# Shaping a nanobody against the sheet face of ribosomal protein bS6

The target was bS6, a protein of the small ribosomal subunit, from an unclassified Candidatus Omnitrophota bacterium. The site lay almost entirely on its beta strands, where aromatic and aliphatic side chains sat among charged and polar ones.

Target sequence: MEKYEGMLIVRPRLSEEDREKITKKIEQLITQEGGKVKNFQLWGERKLAQEIKKEKKGLYYLFHFSAEPQTIDKIRKGCRLEENILRLLIVRM

Starting nanobody (VHH, 124 residues): QVQLQESGGGLVQAGDSLRLSCAASGRTLNGYQMGWFRQAPGKEREFVAGIHWSFGLTHYADFVKGRFTISRDNVKNTVYLQMNSLKPEDTAVYYCAASRSPRLVMRVGEVDYWGQGTQVTVSS

In silico complex, binder last:
């Protein structure tokens, strides 16, 4: 078990329901592999440094979890086709 | 552990600019929010600005928004506070801080490591 932090950027103007589907999906990918989510916090809407998928702004989350290292690739693969994710970054703490 | 060393303080006139530096040593700063607090004589230490190390996200106290800019240099493990349009009210000891708290606005009780402080004095 290693400790990780992630940054999730989603399209602005998503409904609360659509945002929850995304954050819940990530949490489930973590927990189904035996990981544990410590927190998942909305930081708010911010300008992107570079335009992504024709968006100039994104809605930012910071999250923290523990997992086995192989879980990281499963999270990335599980999110690959999600149209509403602009960016997902995960780093070891 | 993390060691923090501030530099760049001094005596300046109102309207001047000053850049503070905070060199961090000991380990990777992944998972930390780095930031600046200040404390004027007789007052409590108050949050000024923060930057999340891994992702570069910044946050500012309302009273300094627009005048101060926080930044970081990943190679030098250094955090900066660019202070423009300084006022006598900005006179304080400025402290570098590191915290593992995920909170946007750092709180004094959540700070894991403090620097020793650097004096900034702004004369009229």
């Amino acid at each position: 078990m290693e400790k990780y932090e992630g940054m999730l950027i989603v399209r602005p103007r998503l409904s609360e329901e659509d945002r929850e589907k995304i954050t819940k999906k990530i949490e489930q990918l973590i927990t189904q592999e035996g990981g544990k989510v410590k927190n998942f916090q909305l930081w708010g809407e911010r300008k992107l440094a570079q335009e992504i998928k024709k968006e100039k702004k994104g809605l930012y989350y910071l999250f923290h979890f523990s997992a086995e290292p192989q879980t990281i690739d499963k999270i990335r693969k599980g999110c690959r086709l999600e149209e509403n994710i602009l960016r997902l970054l995960i780093v070891r703490m | 552990q993390v060691q923090l060393q501030e530099s760049g303080g001094g005596l300046v006139q109102a309207g001047d600019s000053l850049r503070l530096s905070c060199a961090a040593s000991g380990r990777t700063l992944n998972g930390y929010q780095m930031g600046w607090f200040r404390q004027a004589p007789g007052k409590e230490r108050e949050f000024v600005a923060g930057i999340h190390w891994s992702f570069g996200l910044t946050h500012y106290a309302d009273f300094v928004k627009g005048r101060f800019t926080i930044s970081r240099d990943n190679v030098k493990n250094t955090v900066y506070l660019q202070m423009n349009s300084l006022k006598p009210e900005d006179t304080a000891v400025y402290y570098c801080a590191a915290s593992r708290s995920p909170r946007l606005v750092m709180r004094v009780g959540e700070v894991d490591y403090w620097g020793q402080g650097t004096q900034v004095t702004v004369s009229s």

All structures and outcomes here came from computational predictions of the interface, and none was measured. Numbering is sequential along each chain and follows no antibody scheme.

At the start, the binder's CDR2 lay across target Glu5, Met7, Trp43 and their neighbours. CDR1 reached the target's C-terminal Arg92 and Met93, while CDR3 met its Asn39 and Trp43. Each round mutated the best design so far and was judged against it.

## The loops around target Trp43

Round 1 made Leu104Pro in CDR3, where the leucine rested against target Trp43. The model suggested that this had little effect on recognition of the target, so the starting design stayed. Proline still touched Trp43, which may explain the even result. Elsewhere, binder Gln33 gained contact with that ring as His52 lost it, and binder Pro102 reached target His64.

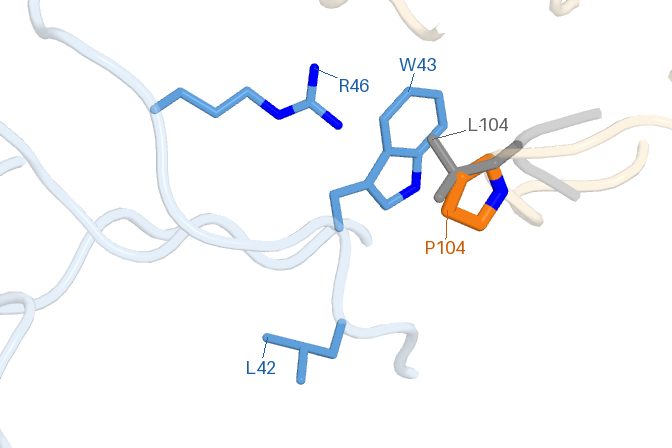
Leu104Pro beside target Leu42, Trp43 and Arg46, with the old side chain in gray, the new one in orange and target residues in blue. In every panel, a dashed line is a polar contact in that particular model; the text counts only contacts that most of the models share.

Round 2 tried Leu57Trp/Pro102Trp. Leu57 in CDR2 had lain against target Met7, Trp43 and Tyr60, and Pro102 against target Asn39. With both tryptophans in place, predicted binding fell, and they were dropped. Trp57 kept the old contacts and added target Leu62, while Trp102 added target His64 and a backbone hydrogen bond to Gln41. These gains did not explain the decline, though one or both rings may have been too bulky to settle comfortably.

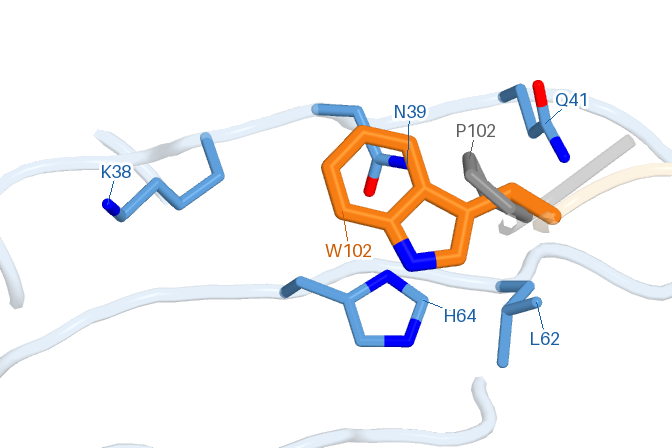
Pro102Trp among target Lys38, Asn39, Gln41, Leu62 and His64.

## CDR2 at target Glu5 and Arg46

Round 3 introduced His52Ser/Ser54Ala. Both original residues hydrogen-bonded to target Glu5, and the histidine also pressed against Glu5, Trp43 and Leu62. The pair appeared beneficial to predicted binding and was carried forward.

Ser52 only grazed target Trp43 and Leu62, while Ala54 bonded to Glu5 through its backbone and touched Val91. Binder Trp53 now lay against target Glu5, Val91 and Met93, although binder Asn30 and Gly31 lost their hydrogen bonds to target Arg92 and Glu5. Smaller side chains plausibly let the loop settle onto the hydrophobic surface, but neither mutation could be credited alone.

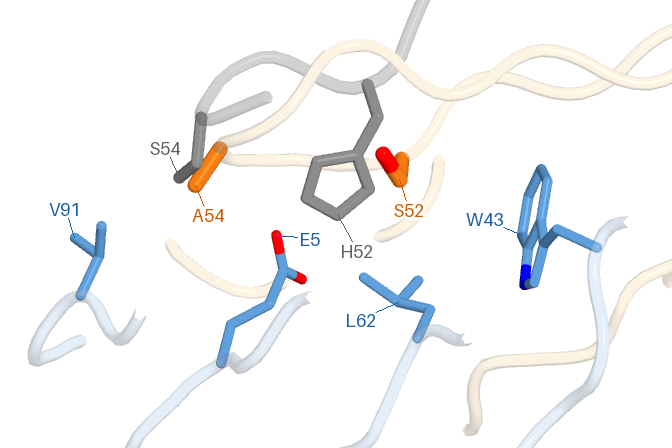
His52Ser/Ser54Ala with target Glu5, Trp43, Leu62 and Val91.

Round 4 tested Leu57Tyr/Thr58Leu. Leu57 by now touched target Met7, Trp43, Tyr60 and Leu62, and the backbone of Thr58 hydrogen-bonded to target Arg46. The model suggested that the pair hindered recognition, and it was set aside. Tyr57 bonded to Arg46 but left Met7 and Leu62, and Leu58 made no lasting contact. CDR1 regained its hydrogen bonds, while binder Trp53 lost its recently gained packing. Trading hydrophobic contact for polar bonds may have been a poor exchange here.

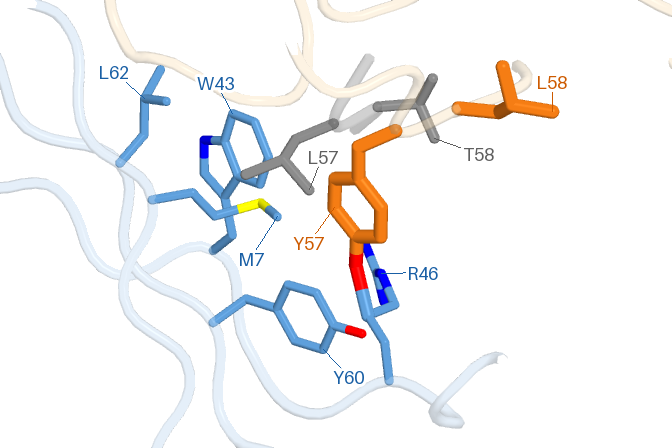
Leu57Tyr/Thr58Leu with target Met7, Trp43, Arg46, Tyr60 and Leu62.

## The flank of CDR3

Round 5 made Glu110Asp, shortening a CDR3 residue that had no consistent contact with the target. With aspartate in place, computed binding fell, so glutamate stayed. Asp110 was equally detached, and binder Pro102 shifted from target His64 to Asn39. An indirect effect on loop shape was possible, but the contacts gave no clear cause.

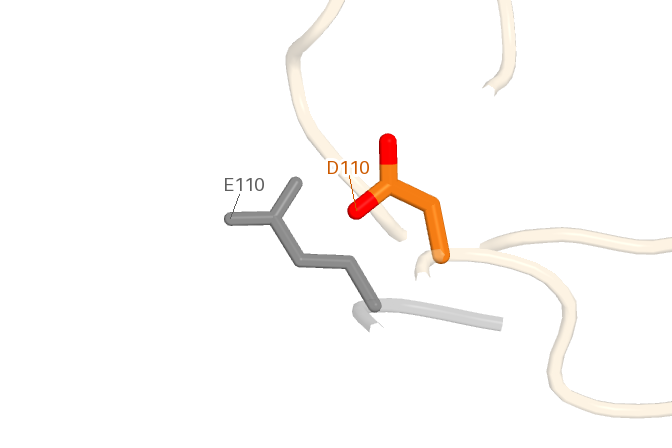
Glu110Asp, with no target residue near enough to be drawn.

## CDR2 across the strands

Round 6 combined Ser52Gly/Trp53Leu. The serine had brushed target Trp43 and Leu62, while the tryptophan covered target Glu5, Val91, Arg92 and Met93. The combination appeared severely detrimental to predicted binding and was discarded. The nanobody could no longer be placed reliably on the target, so there were no new contacts to read. Losing the broad indole surface, loosening the loop with glycine, or both could have been responsible.

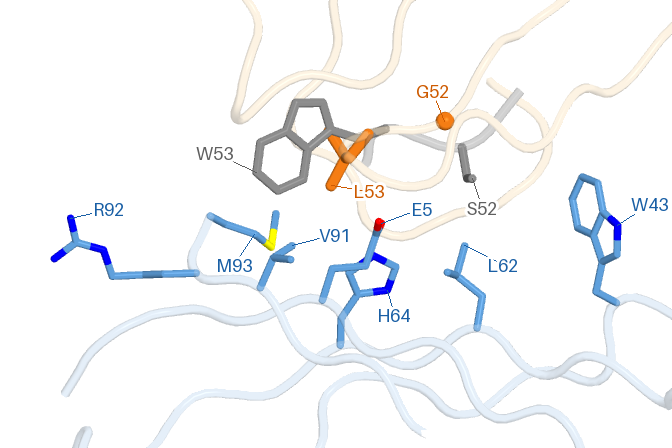
Ser52Gly/Trp53Leu with target Glu5, Trp43, Leu62, His64, Val91, Arg92 and Met93.

Round 7 tried Ser52Lys/Leu57Asn, replacing the same serine and the leucine that sat on target Met7, Trp43, Tyr60 and Leu62. The model suggested that this greatly hindered recognition, and neither mutation was kept. Again, no dependable binding arrangement emerged. A long charged side chain and a polar amide are both costly to strip of water, which probably made them poor partners for this greasy patch.

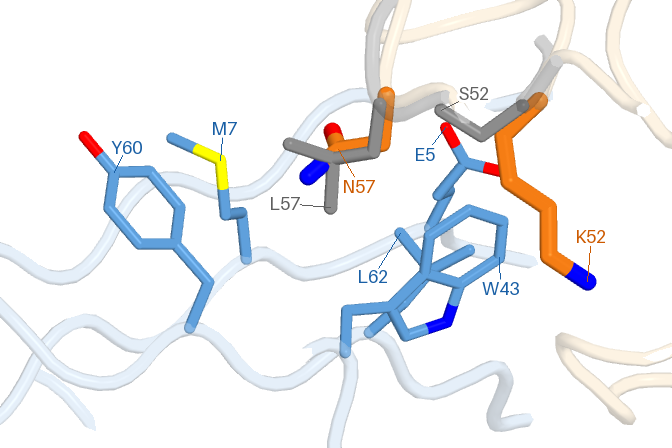
Ser52Lys/Leu57Asn laid onto the earlier design's pose, with target Glu5, Met7, Trp43, Tyr60 and Leu62.

Round 8 introduced Phe55Leu/His59Leu. The phenylalanine lay over target Glu5, Gly6, Met7, Leu89 and Val91, whereas the histidine only skimmed target Trp43. With both leucines in place, predicted binding fell sharply, and the variant was rejected. Its position on the target was too uncertain to interpret. The well-packed phenyl ring seemed the likelier loss, though this round could not separate the mutations.

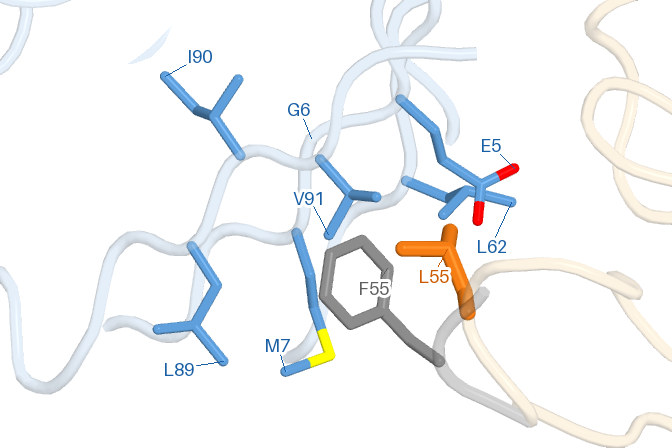
Phe55Leu laid onto the earlier design's pose, with target Glu5, Gly6, Met7, Leu62, Leu89, Ile90 and Val91.

## CDR3 and the surroundings of target Trp43

Round 9 made Met106Leu at a CDR3 position with no persistent target contact. It appeared essentially inconsequential for predicted binding and was not adopted. Leu106 also stayed clear of the target, consistent with a mild swap outside the interface. Binder Pro102 moved from target His64 to Asn39 as in round 5, so that shift alone was unlikely to explain the earlier decline.

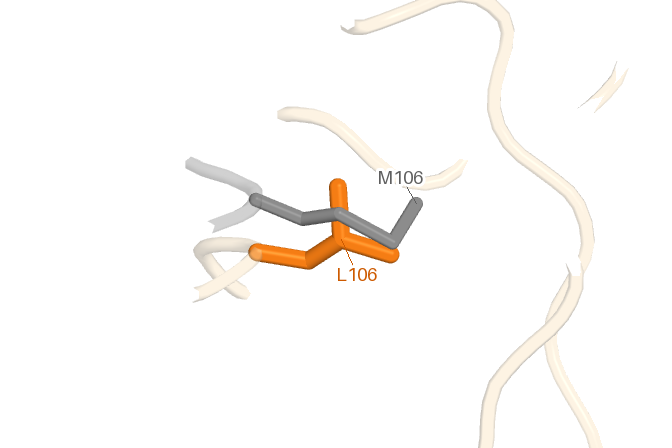
Met106Leu, with no target residue within drawing distance.

Round 10 tested His59Ala, removing the CDR2 imidazole that lightly touched target Trp43. The model suggested that this hindered recognition, so histidine was retained. Ala59 had no stable contact, and binder Trp53 came away from target Glu5, Val91 and Met93. New hydrogen bonds appeared from binder Asn30 to the target Arg92 backbone and from binder Gln33 to target Glu5. The histidine may have helped to orient CDR2 despite its slight contact.

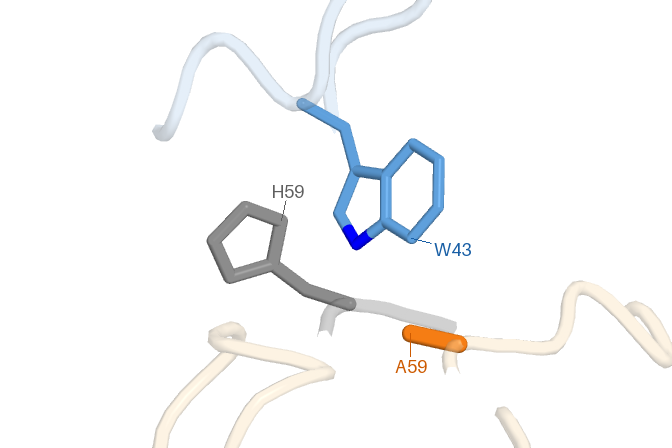
His59Ala next to target Trp43.

Round 11 tried Leu104Phe, where the leucine now rested on target Gln41 and Trp43. With phenylalanine in place, computed binding dropped steeply, and leucine stayed. Phe104 kept both contacts and added a backbone hydrogen bond to Gln41, while binder Pro102 reached target Asn39. Nothing in these contacts accounted for so large a loss, although the bigger ring may have strained the loop.

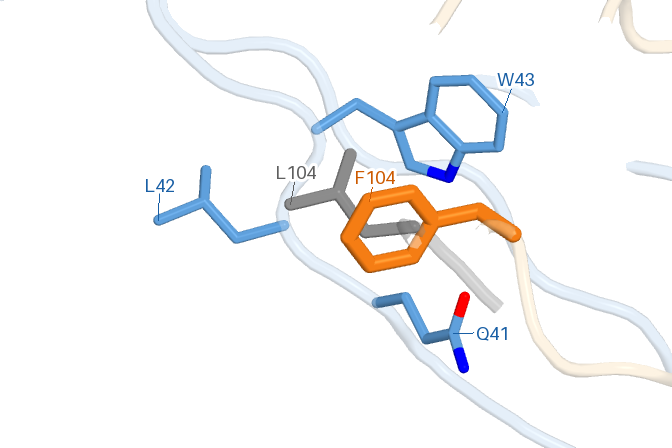
Leu104Phe beside target Gln41, Leu42 and Trp43.

## CDR1 at the target's C terminus

Round 12 made Gly31His, adding a side chain where glycine had only just reached target His64 and Met93. It appeared strongly detrimental to modelled binding and was dropped. His31 leaned on Met93, while binder Trp53 lost contact with target Glu5. The position may have lacked room for a side chain, or needed a backbone shape that glycine adopts most easily.

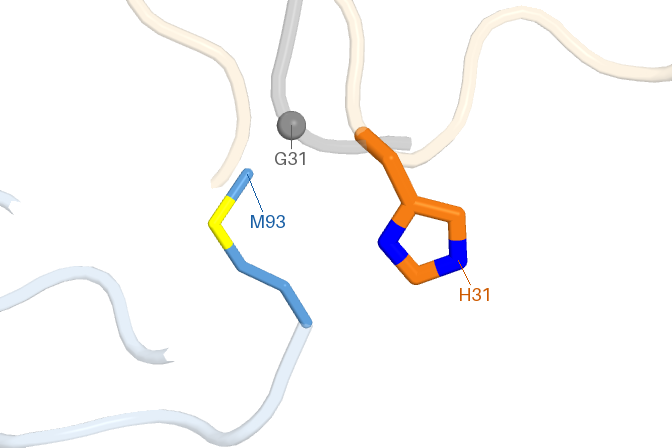
Gly31His next to target Met93.

## The strand bearing target Gln41 and Trp43

Round 13 returned to Leu104Pro, now in the design carrying His52Ser/Ser54Ala, where the leucine touched target Gln41 and Trp43. The model suggested that it enhanced recognition, and this became the best design so far. Pro104 kept only the Trp43 contact, but binder Pro102 gained packing against Gln41 and a backbone hydrogen bond to Trp43.

Proline restricts the backbone and may have held CDR3 in a shape suited to this strand. Since the same mutation made little difference in round 1, its benefit seemed to depend on the altered CDR2.

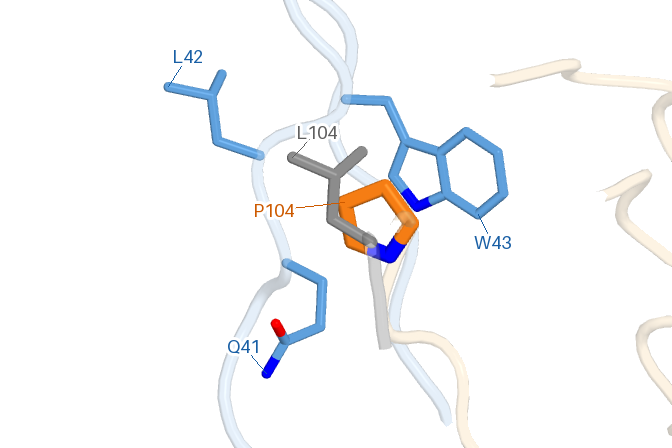
Leu104Pro with target Gln41, Leu42 and Trp43.

Round 14 introduced Gln33Ile in CDR1, where the glutamine lay against target Trp43. With isoleucine in place, predicted binding rose, and the mutation was carried forward. Ile33 touched the same tryptophan, and binder Asn30 recovered its hydrogen bond to the backbone of target Arg92. A branched hydrocarbon probably suited the indole surface better than a flexible polar amide did.

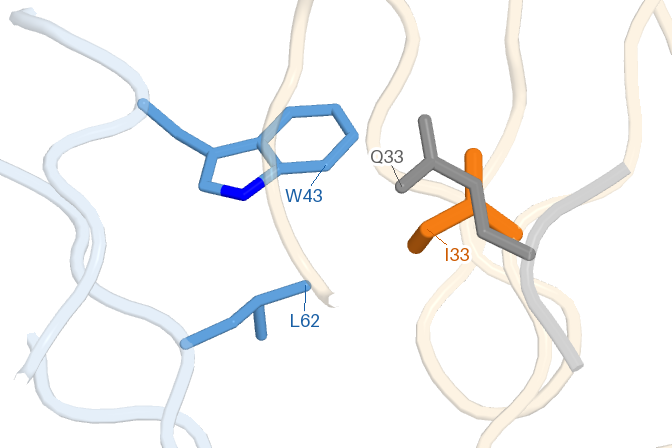
Gln33Ile with target Trp43 and Leu62.

## The surface around target Glu5

Round 15 tested Phe55Leu alone, with the ring then spanning target Glu5, Gly6, Met7, Leu62, Leu89 and Val91. It appeared highly detrimental to predicted binding, so phenylalanine remained. Leu55 no longer reached Gly6, Leu62 or Leu89, and binder Leu57 lost target Met7. New contacts, including a hydrogen bond from binder His59 to target Arg46, evidently did not compensate. Because target Gly6 has no side chain, it probably left a hollow that a flat ring filled better than leucine could.

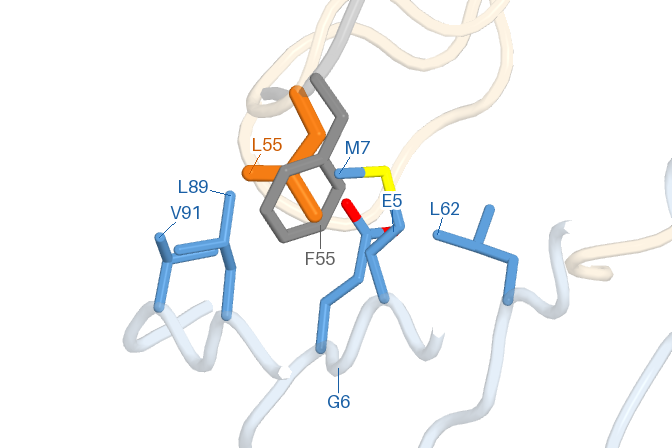
Phe55Leu among target Glu5, Gly6, Met7, Leu62, Leu89 and Val91.

Round 16 made Gly31Ser, where the glycine was in faint contact with target Glu5, His64 and Met93. The model suggested that this severely hindered recognition, and glycine was kept. Ser31 touched Met93, but binder Asn30 lost its bond to target Arg92. Binder Arg100 also no longer sat close to the like-charged target Lys3, which ordinarily would help. With both serine and histidine faring badly, this position seemed to need glycine's minimal size or backbone freedom.

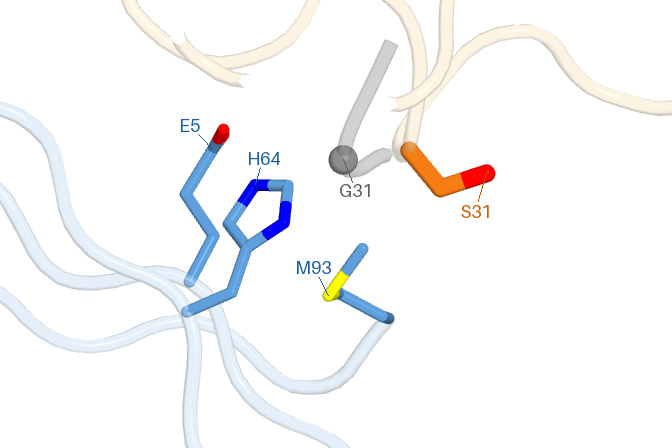
Gly31Ser with target Glu5, His64 and Met93.

## The whole interface

The best design overall carried Gln33Ile/His52Ser/Ser54Ala/Leu104Pro. Its predicted binding was far better than that of the starting nanobody, and its interface was modelled with confidence.

Final sequence: QVQLQESGGGLVQAGDSLRLSCAASGRTLNGYIMGWFRQAPGKEREFVAGISWAFGLTHYADFVKGRFTISRDNVKNTVYLQMNSLKPEDTAVYYCAASRSPRPVMRVGEVDYWGQGTQVTVSS

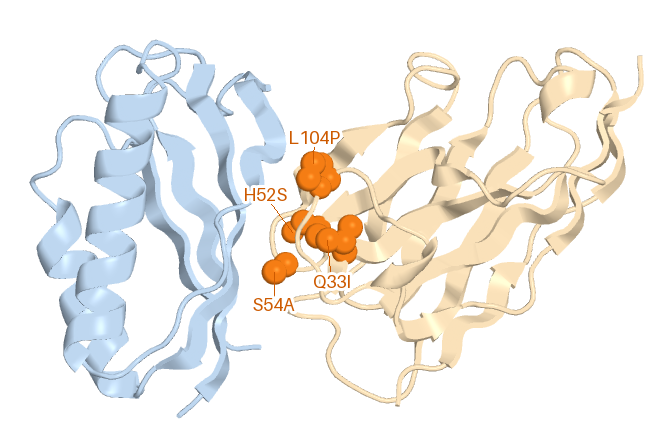
The final complex, with the target in pale blue, the binder in pale orange and the side chains that differ from the start as orange spheres.

Against this target, the predictions favored close hydrophobic packing from CDR2. That meant an aromatic ring at binder position 55 over target Gly6, Met7, Leu89 and Val91, and a leucine at 57 against target Met7, Trp43, Tyr60 and Leu62. Small residues at binder positions 52 and 54 were favored as a pair. Target Trp43 was best surrounded by binder Ile33, His59 and a compact Pro104. The favored hydrogen bonds involved backbone atoms, linking binder Asn30, Thr58, Arg100 and Pro102 to target Arg92, Arg46, His64 and Trp43, respectively.

The predictions argued against adding a side chain at binder position 31, shrinking Phe55 or His59, placing phenylalanine at 104, and, for unclear reasons, shortening Glu110. They also disfavored bulky or polar replacements at 57, glycine or lysine at 52, leucine at 53 or 58, and tryptophan at 102, though these were tested only in pairs. Extra contacts alone were a poor guide, and the favored mutations were compact ones that seemed to let neighbouring residues settle onto the sheet.